# An antibody Fv against a DUF433 domain-containing protein

A target arginine, met by aromatic rings and an aspartate of the antibody, marks the modelled binding site on this DUF433 domain-containing protein from Alphaproteobacteria. All structures here are computed, as is every verdict on whether an edit strengthens, weakens or maintains binding; nothing is measured.

Target: MDGAPVVSGTRIPAETVLAYLRAGQGPRDLFEDYPSLPLDGIEAVVAWAEAVYGPDWRLRSDTAPTGR

Starting Fv: VH: QVQLVESGGGVVQPGRSLRLSCAASGFTISDHNMHWVRQAPGKGLEWVAVIFEWDGATYSVDSVKGRFTISRDNSKNTLFLQMNSLRAEDTAVYYCAKDRPRNRRPRGLGVWGQGTTVTVSS VL: QSVLTQPPSVSAAPGQKVTISCSGSSSDSDKLVVSWYQQLPGTAPKLLIYDNNKRPSGIPDRFSGSKSGTSTTLGITGLQTGDEADYYCGTYDISTVRTVFGGGTKLTVL

A model of the two together, with the target as the first chain:
């Protein structure tokens, strides 16, 4: 997966949502900050993150060689 | 009013299992990230495991990975630590603690139980 | 991965001021968000400071937190004998999905 995809129907970057989740935050914090986020938007980002980073998407490599 | 009470500690031989419980009152555990933290005799605090509130995902320190499992029973408002294949180095007081990042600002571990003692010896 | 370094001990007389440092070892040390915990002898830890410098309800203002560059500091003024305890800093390490504690600092009040 390359590029910086957005949550469908919004301009919210998937990586922004992922950063919230990696910081230990969840839907309450996300919907407060992004009221336009669809109800299934977080689930979609998690599915995308699983495809890109694997099932342990919260864990990341600081040295990952893939672009963007 | 907000309280965490651990139980289930004891003295066991290496290789055995224990299940620790942490009963919560005054708040709903499924609304918060919940943690286990341990402290070996005379030593500092060591984080053990977390369960994330919204998706139930779990993470643990490498030294217990594959042996310890954090879980919760939301109907009993209770957190658990299943400890298998216990080793002498697991000897510690085990605390449960409540955390909830809010407004993108971690609040730290704001509520702690009194601890339950696990001793692993021959 | 983050390692939090604290001095092993500090001491001061009643009424004096003491500071306890907490520093990270990684290149992200300037981004650390630190909490402080007090552990009185024989008791569970208690949250003292969060978000580097904020006090939970019930913590007196003689306890303070501050950040200067890559180092975070707990300050205690007006020392009392009841402040003798171990003090830990802690942070959430996003990259490893772990909470990390410093090694602790033993405060002795003469």
């Amino acid at each position: 997966m390359d590029g910086a995809p957005v949550v469908s129907g919004t301009r919210i970057p998937a990586e922004t949502v992922l950063a919230y989740l990696r910081a230990g935050q969840g839907p309450r914090d996300l919907f407060e900050d992004y009221p336009s986020l669809p109800l299934d938007g977080i689930e979609a980002v998690v599915a995308w993150a699983e495809a890109v980073y694997g099932p342990d998407w919260r864990l990341r490599s600081d040295t990952a060689p893939t672009g963007r | 009013q907000v309280q965490l009470v651990e139980s289930g500690g004891g003295v066991v031989q290496p290789g055995r299992s224990l299940r620790l419980s942490c009963a919560a009152s005054g708040f709903t555990i499924s609304d918060h990230n919940m943690h286990w933290v341990r402290q070996a005799p005379g030593k500092g605090l060591e984080w053990v495991a977390v369960i994330f509130e919204w998706d139930g995902a779990t993470y643990s320190v490498d030294s217990v990975k594959g042996r310890f499992t954090i879980s919760r029973d939301n109907s009993k408002n209770t957190l658990f630590l299943q400890m298998n294949s216990l080793r002498a180095e697991d000897t510690a007081v085990y605390y449960c603690a409540k955390d909830r990042p809010r407004n993108r600002r971690p609040r730290g571990l704001g509520v702690w139980g009194q601890g339950t003692t696990v001793t692993v010896s021959s | 991965q983050s390692v939090l370094t604290q001095p092993p001990s500090v001491s001061a007389a009643p009424g004096q001021k003491v500071t306890i440092s907490c520093s990270g070892s990684s290149s992200d040390s300037d981004k650390l968000v630190v909490s402080w915990y007090q552990q009185l002898p024989g008791t569970a830890p208690k949250l003292l400071i969060y978000d580097n410098n904020k006090r939970p309800s019930g913590i007196p203002d003689r306890f303070s937190g501050s950040k200067s560059g890559t180092s975070t500091t707990l300050g205690i003024t007006g020392l009392q004998t009841g402040d003798e305890a171990d003090y830990y800093c802690g942070t959430y390490d996003i990259s490893t999905v772990r909470t990390v504690f410093g090694g602790g600092t033993k405060l002795t009040v003469l």

Numbering is sequential along each chain and follows no antibody scheme. Binder residues are labelled VH or VL, and unlabelled residues belong to the target.

Initially, CDR-H2 lies against Arg58 and a hydrophobic patch that includes Leu21 and Pro27. CDR-H3 reaches Tyr20, Gly24 and Asp29, while CDR-L3 meets Arg22, Ala23, Arg58 and Leu59.

## The Arg58 to Arg60 segment and Arg28

Candidate 1 has aspartate in place of VH Gly108, which makes no lasting target contact, and glycine in place of VL Ser95, which grazes Leu59 and Arg60. The modelled interaction gets stronger, and this becomes the working design. VH Asp108 makes no steady contact either, but VL Gly95 forms a backbone-to-backbone hydrogen bond with Arg60. Glycine's flexibility may permit that bond, although neither edit is tested alone.

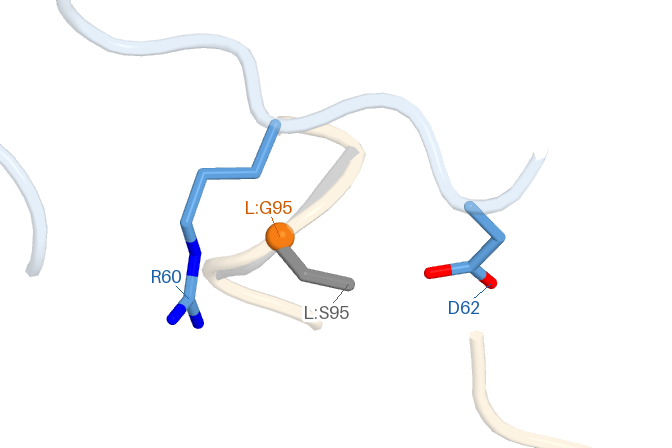
Glycine in place of VL Ser95 near Arg60 and Asp62, with the old side chain gray, the new residue orange and target residues blue. These views use one predicted model apiece and draw its polar contacts as dashes; a bond that most other predictions lack is treated as absent in the text.

Candidate 2 puts tyrosine in place of VH Asp31 and glutamate in place of VH Asp55. The former aspartate holds Arg28 through packing, a salt bridge and a backbone hydrogen bond; the latter pairs with Arg58. The candidate underperforms severely in silico and is dropped. No reliable complex emerges, so a lost charge pair or an overlong acidic side chain is only a possible cause.

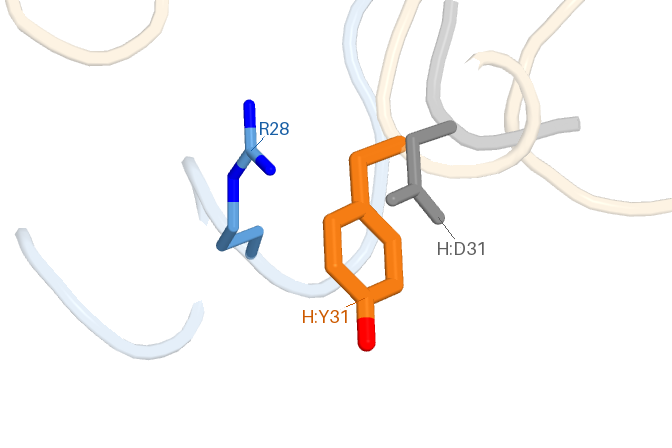
Tyrosine in place of VH Asp31, beside Arg28.

## The hydrophobic patch and the Gly24 loop

Candidate 3 carries valine in place of VH Trp54, whose ring contacts Leu21, Gly26, Pro27, Ile42 and Trp57. It outperforms the working design in silico and replaces it. Valine retains Leu21 and Pro27, VH Glu53 settles against Pro27, and VH Phe52 leaves Gly24. The smaller hydrophobic residue may let the loop seat better, even though it covers less of the patch.

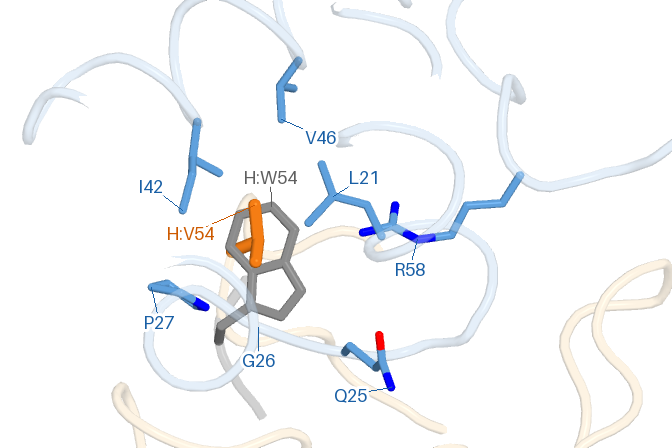
Valine in place of VH Trp54, with Leu21, Pro27, Ile42 and Val46.

Candidate 4 combines leucine in place of VH Asp31, glutamate in place of VH Asn33 and glycine in place of VL Tyr92. The old residues respectively brush Arg28, hydrogen-bond to the Gly24 backbone and rest on Ala23. The modelled interaction becomes far weaker, and the edits are discarded. The complex cannot be placed with confidence, but losing both an amide hydrogen-bond donor and an aromatic ring could loosen the hold around Gly24.

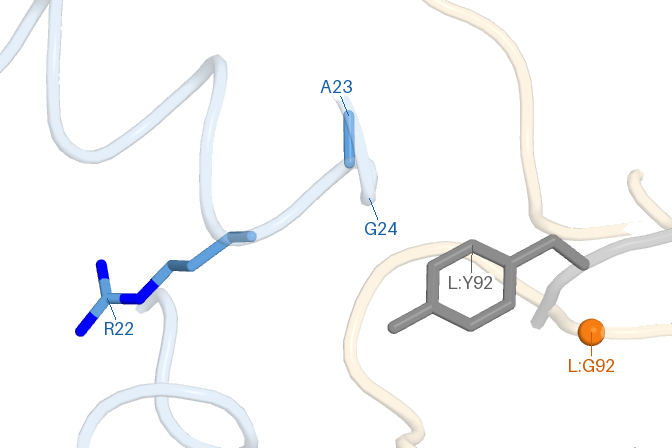
Glycine in place of VL Tyr92, with Arg22, Ala23 and Gly24.

Candidate 5 introduces leucine in place of VH Asp99 and proline in place of VH Arg100, both currently without steady target contacts. It also has serine in place of VL Gly95, whose backbone bonds to Arg60 and Thr63. The modelled interaction strengthens, and all three edits carry forward.

VL Ser95 merely skims Leu59, so the glycine's bonds appear dispensable here. The new VH residues do not engage the target, but their neighbours shift: VH Pro101 meets Gly24, VH Arg102 bonds backbone to backbone with Ala23, and VH Arg105 lies against Asp29, which loses its bond to VH Asn103. An indirect reshaping of CDR-H3 is a plausible explanation.

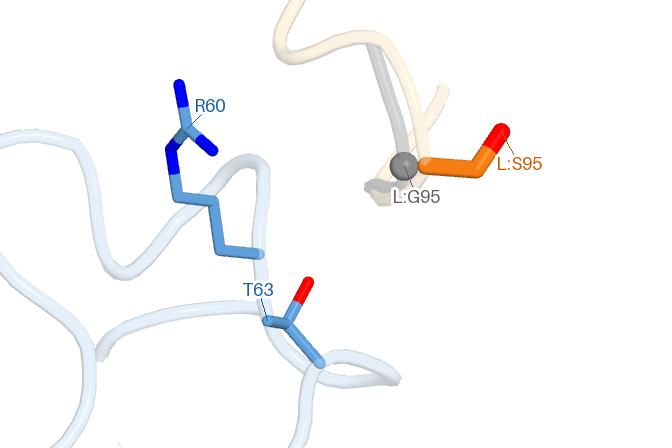
Serine in place of VL Gly95, with Arg60 and Thr63.

## Around Arg58 and the acidic helix

Candidate 6 has tryptophan in place of VH Asp55, which pairs with Arg58 but lies near the like-charged Glu50. Alongside come lysine in place of VH Arg102, a partner of Ala23, and isoleucine in place of VL Thr96, which scarcely reaches Leu59. In silico it underperforms by a wide margin and is set aside. No dependable geometry results; replacing a salt bridge with a bulky ring is one suspect.

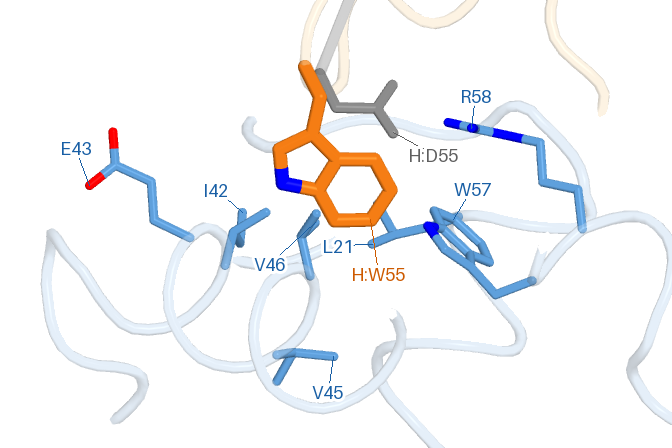
Tryptophan in place of VH Asp55, overlaid on the earlier pose near Val46, Trp57 and Arg58.

Candidate 7 places asparagine in place of VH Phe52, tryptophan in place of VH Val54 and valine in place of VL Ile94. The phenylalanine contacts Arg58, the outgoing valine Leu21 and Pro27, and the isoleucine Arg22 and Ala23. A much weaker modelled interaction leaves the working design unchanged. The binding mode is uncertain, but reduced nonpolar packing may compound the return of the large ring.

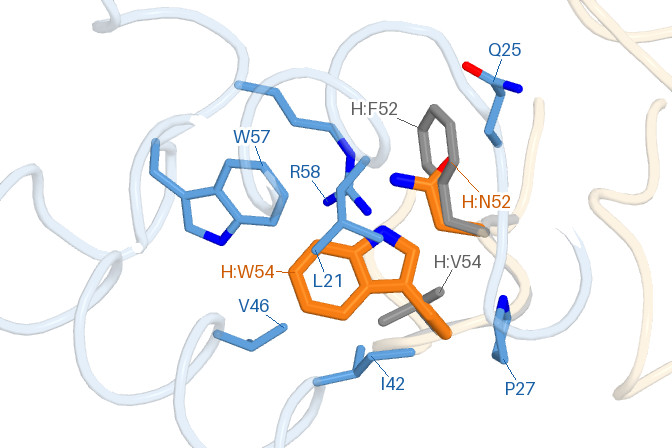
Tryptophan in place of VH Val54 and asparagine in place of VH Phe52, overlaid on the earlier pose near Leu21, Pro27 and Arg58.

Candidate 8 has isoleucine in place of VH Glu53, which touches Pro27, and asparagine in place of VH Tyr59, which covers Arg58 and Leu59. It adds glycine in place of VH Arg105, the salt-bridge partner of Asp29, Glu32 and Asp33. It underperforms heavily in silico, yields no trustworthy complex and is rejected. Removing a positive charge from this acidic helix could be costly, as could losing the tyrosine ring.

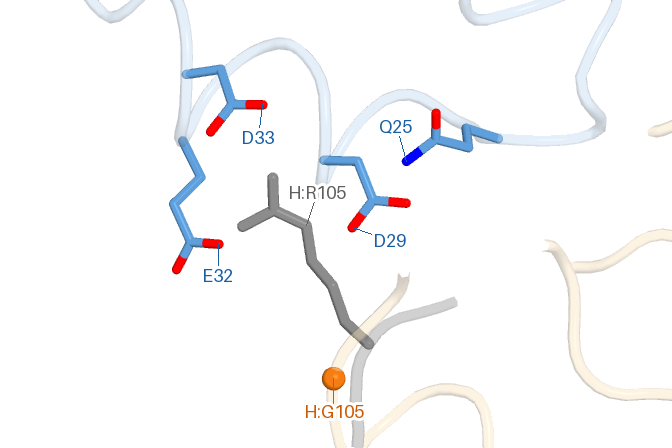
Glycine in place of VH Arg105, overlaid on the earlier pose near Asp29, Glu32 and Asp33.

Candidate 9 has only serine in place of VL Asn53, a CDR-L2 residue without stable target contact. The modelled interaction is about as strong as before, and the edit is not kept. Serine also stays off the target. The contacts of VH Pro101 with Gly24, the VH Arg102 backbone with Ala23, and the packing of VH Arg105 against Asp29 all lapse, suggesting that these are not decisive.

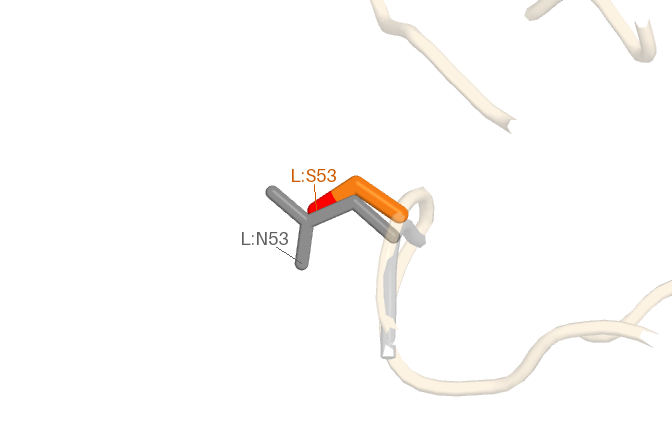
Serine in place of VL Asn53, with no target residue near enough to draw.

Candidate 10 joins tryptophan in place of VH Asp55, the partner of Arg58, with serine in place of VH Arg105, the partner of the acidic helix. The modelled interaction weakens sharply, and both edits are dropped. No convincing arrangement is found, plausibly because complementary charges disappear from two parts of the site at once.

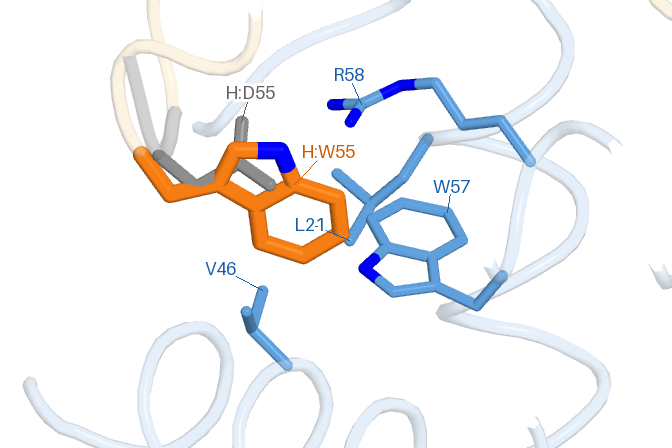
Tryptophan in place of VH Asp55, overlaid on the earlier pose near Leu21, Val46, Trp57 and Arg58.

## The CDR-H3 and CDR-H2 contacts

Candidate 11 has serine in place of VH Pro101, which rests on Gly24, and proline in place of VH Leu109, which has no regular target partner. It performs about level in silico and is not adopted. Serine only grazes Ala23 and Gly24, and the new proline finds no partner. VH Arg102 loses its Ala23 bond, while VH Arg105 packs against Glu32 and VH Asp108 leaves the like-charged Asp29, so losses and gains may cancel.

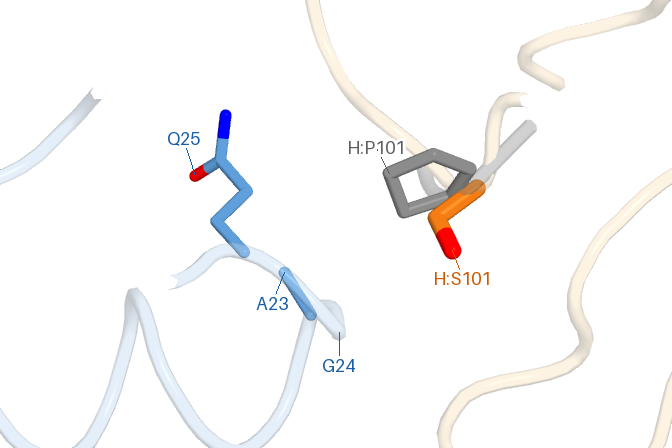
Serine in place of VH Pro101, with Ala23, Gly24 and Gln25.

Candidate 12 repeats serine in place of VH Pro101, at Gly24, with tyrosine in place of the noncontacting VL Leu32. The modelled interaction holds steady, and the working design stands. Serine keeps the Gly24 contact, tyrosine adds none, and VH Arg105 shifts its packing from Asp29 to Glu32. Gly24 apparently accepts either small neighbour.

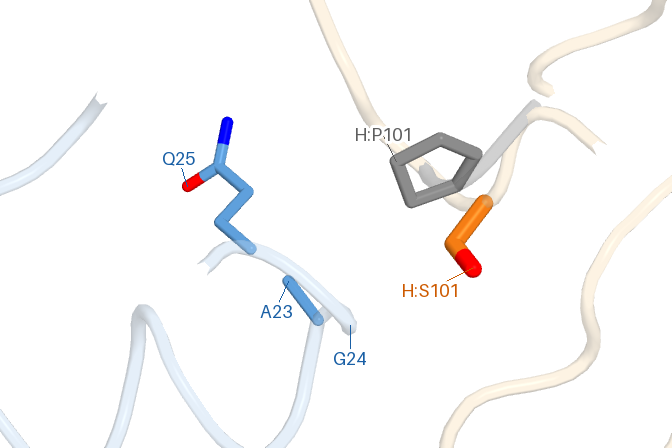
Serine in place of VH Pro101, facing Ala23, Gly24 and Gln25.

Candidate 13 puts threonine in place of VH Asp55, leucine in place of VH Ala57 and histidine in place of VH Arg102. These respectively form a salt bridge with Arg58, lightly touch Arg58, and pack and bond with Ala23. It greatly underperforms in silico and is discarded without a credible complex. Lost charge pairing or crowding near Arg58 may contribute, though the histidine cannot be excluded.

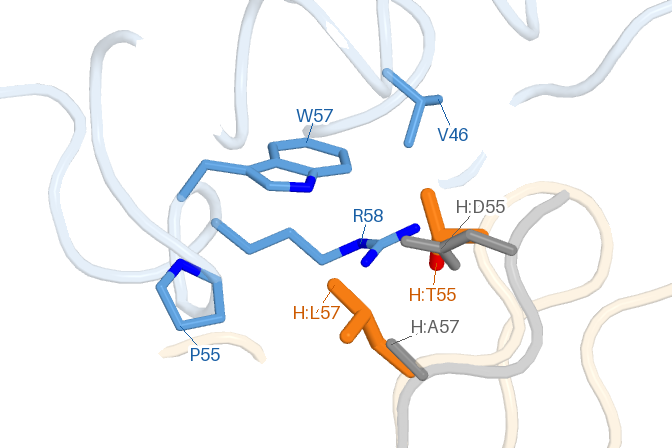
Threonine in place of VH Asp55 and leucine in place of VH Ala57, overlaid on the earlier pose near Pro55, Trp57 and Arg58.

Candidate 14 pairs serine in place of VH Pro101, the Gly24 contact, with glutamate in place of VL Asp30, which lacks a steady partner. It roughly matches the working design in silico and is not retained. Serine again meets Gly24, and glutamate stays unengaged. A new backbone hydrogen bond from VH Arg102 to Gln25 may offset the lost packing of VH Arg105 against Asp29.

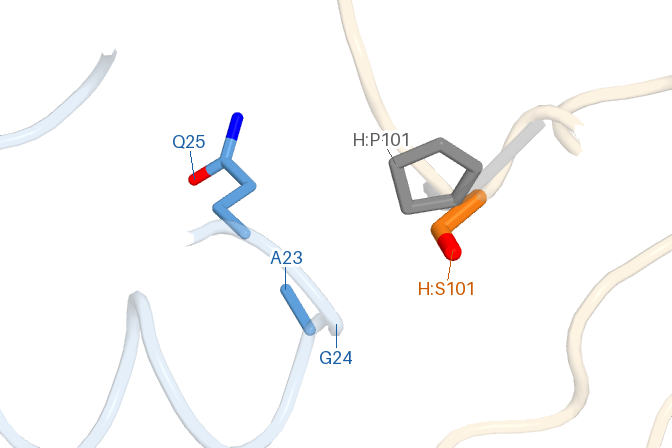
Serine in place of VH Pro101, alongside Ala23, Gly24 and Gln25.

Candidate 15 has tryptophan in place of VH Val54, which sits on Leu21 and Pro27, and glycine in place of VH Pro106, which has no persistent contact. The modelled interaction gets weaker, so neither edit stays. Tryptophan reaches Pro27, Ile42 and Val46 but gives up Leu21. CDR-H3 loses its Ala23 bond and its packing against Arg28 and Asp29. This agrees with the earlier preference for valine, although glycine may also loosen CDR-H3.

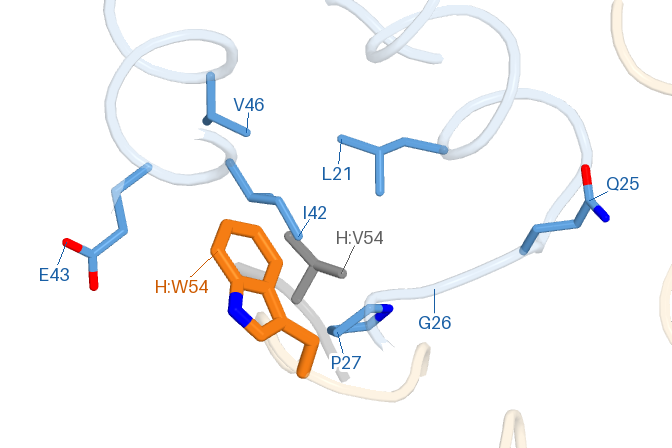
Tryptophan in place of VH Val54, with Leu21, Pro27, Ile42 and Val46.

Candidate 16 combines serine in place of VH Pro101, against Gly24, with proline in place of VH Arg104, now without a steady contact. It outperforms in silico and becomes the working design. Serine touches both Gly24 and Gln25, VH Asn103 hydrogen-bonds to Gln25, and VL Tyr92 trades its bond to the Arg22 backbone for packing against Gly24. Because earlier candidates with this serine show no gain, VH Pro104, itself off the target, may shape the loop in a way that suits it.

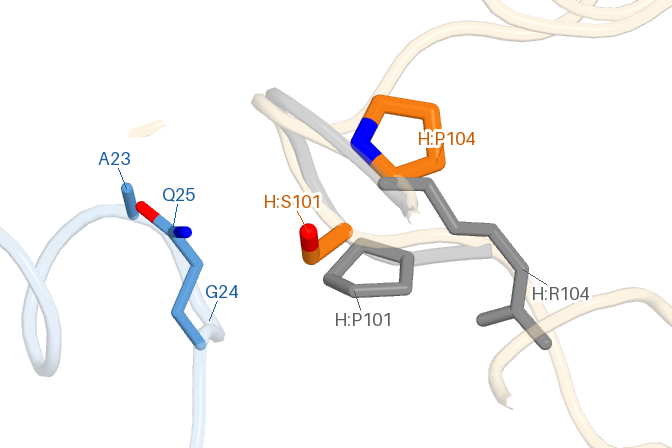
Serine in place of VH Pro101 and proline in place of VH Arg104, with Ala23, Gly24 and Gln25.

## The whole interface

Candidate 16 is the best overall, with a modelled interaction far stronger than the start and a confidently predicted interface. Its edits are VH Val54, VH Leu99, VH Pro100, VH Ser101, VH Pro104 and VH Asp108; VL ends as it began.

Final Fv: VH: QVQLVESGGGVVQPGRSLRLSCAASGFTISDHNMHWVRQAPGKGLEWVAVIFEVDGATYSVDSVKGRFTISRDNSKNTLFLQMNSLRAEDTAVYYCAKLPSRNPRPRDLGVWGQGTTVTVSS VL: QSVLTQPPSVSAAPGQKVTISCSGSSSDSDKLVVSWYQQLPGTAPKLLIYDNNKRPSGIPDRFSGSKSGTSTTLGITGLQTGDEADYYCGTYDISTVRTVFGGGTKLTVL

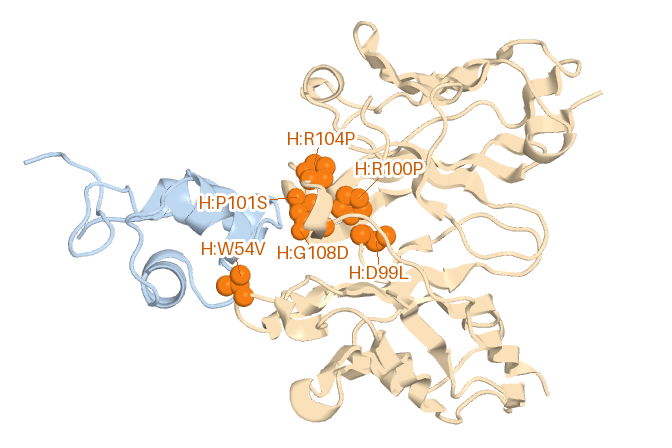
The final complex, with the target pale blue, the binder pale orange and side chains that differ from the start as orange spheres.

The predictions favor a compact hydrophobic residue at VH 54, against Leu21 and Pro27, the only gain traced to a single edit. They also favor aspartate at VH 55 and aromatic rings at VH 52 and VH 59 around Arg58, with arginine at VH 105 facing the acidic helix, where VH Arg107 also pairs. Support for these comes from contacts and combined edits.

From Arg22 to Gln25, the favored design hydrogen-bonds through VH Asn33, VH Asn103 and the VH Arg102 backbone, and packs through VL Tyr92, VL Ile94 and a small residue at VH 101. Prolines at VH 100 and VH 104 may help position that loop. The predictions argue against tryptophan at VH 54 and against combinations that replace VH Asp55, remove the charge at VH 105 or strip away the other aromatic contacts.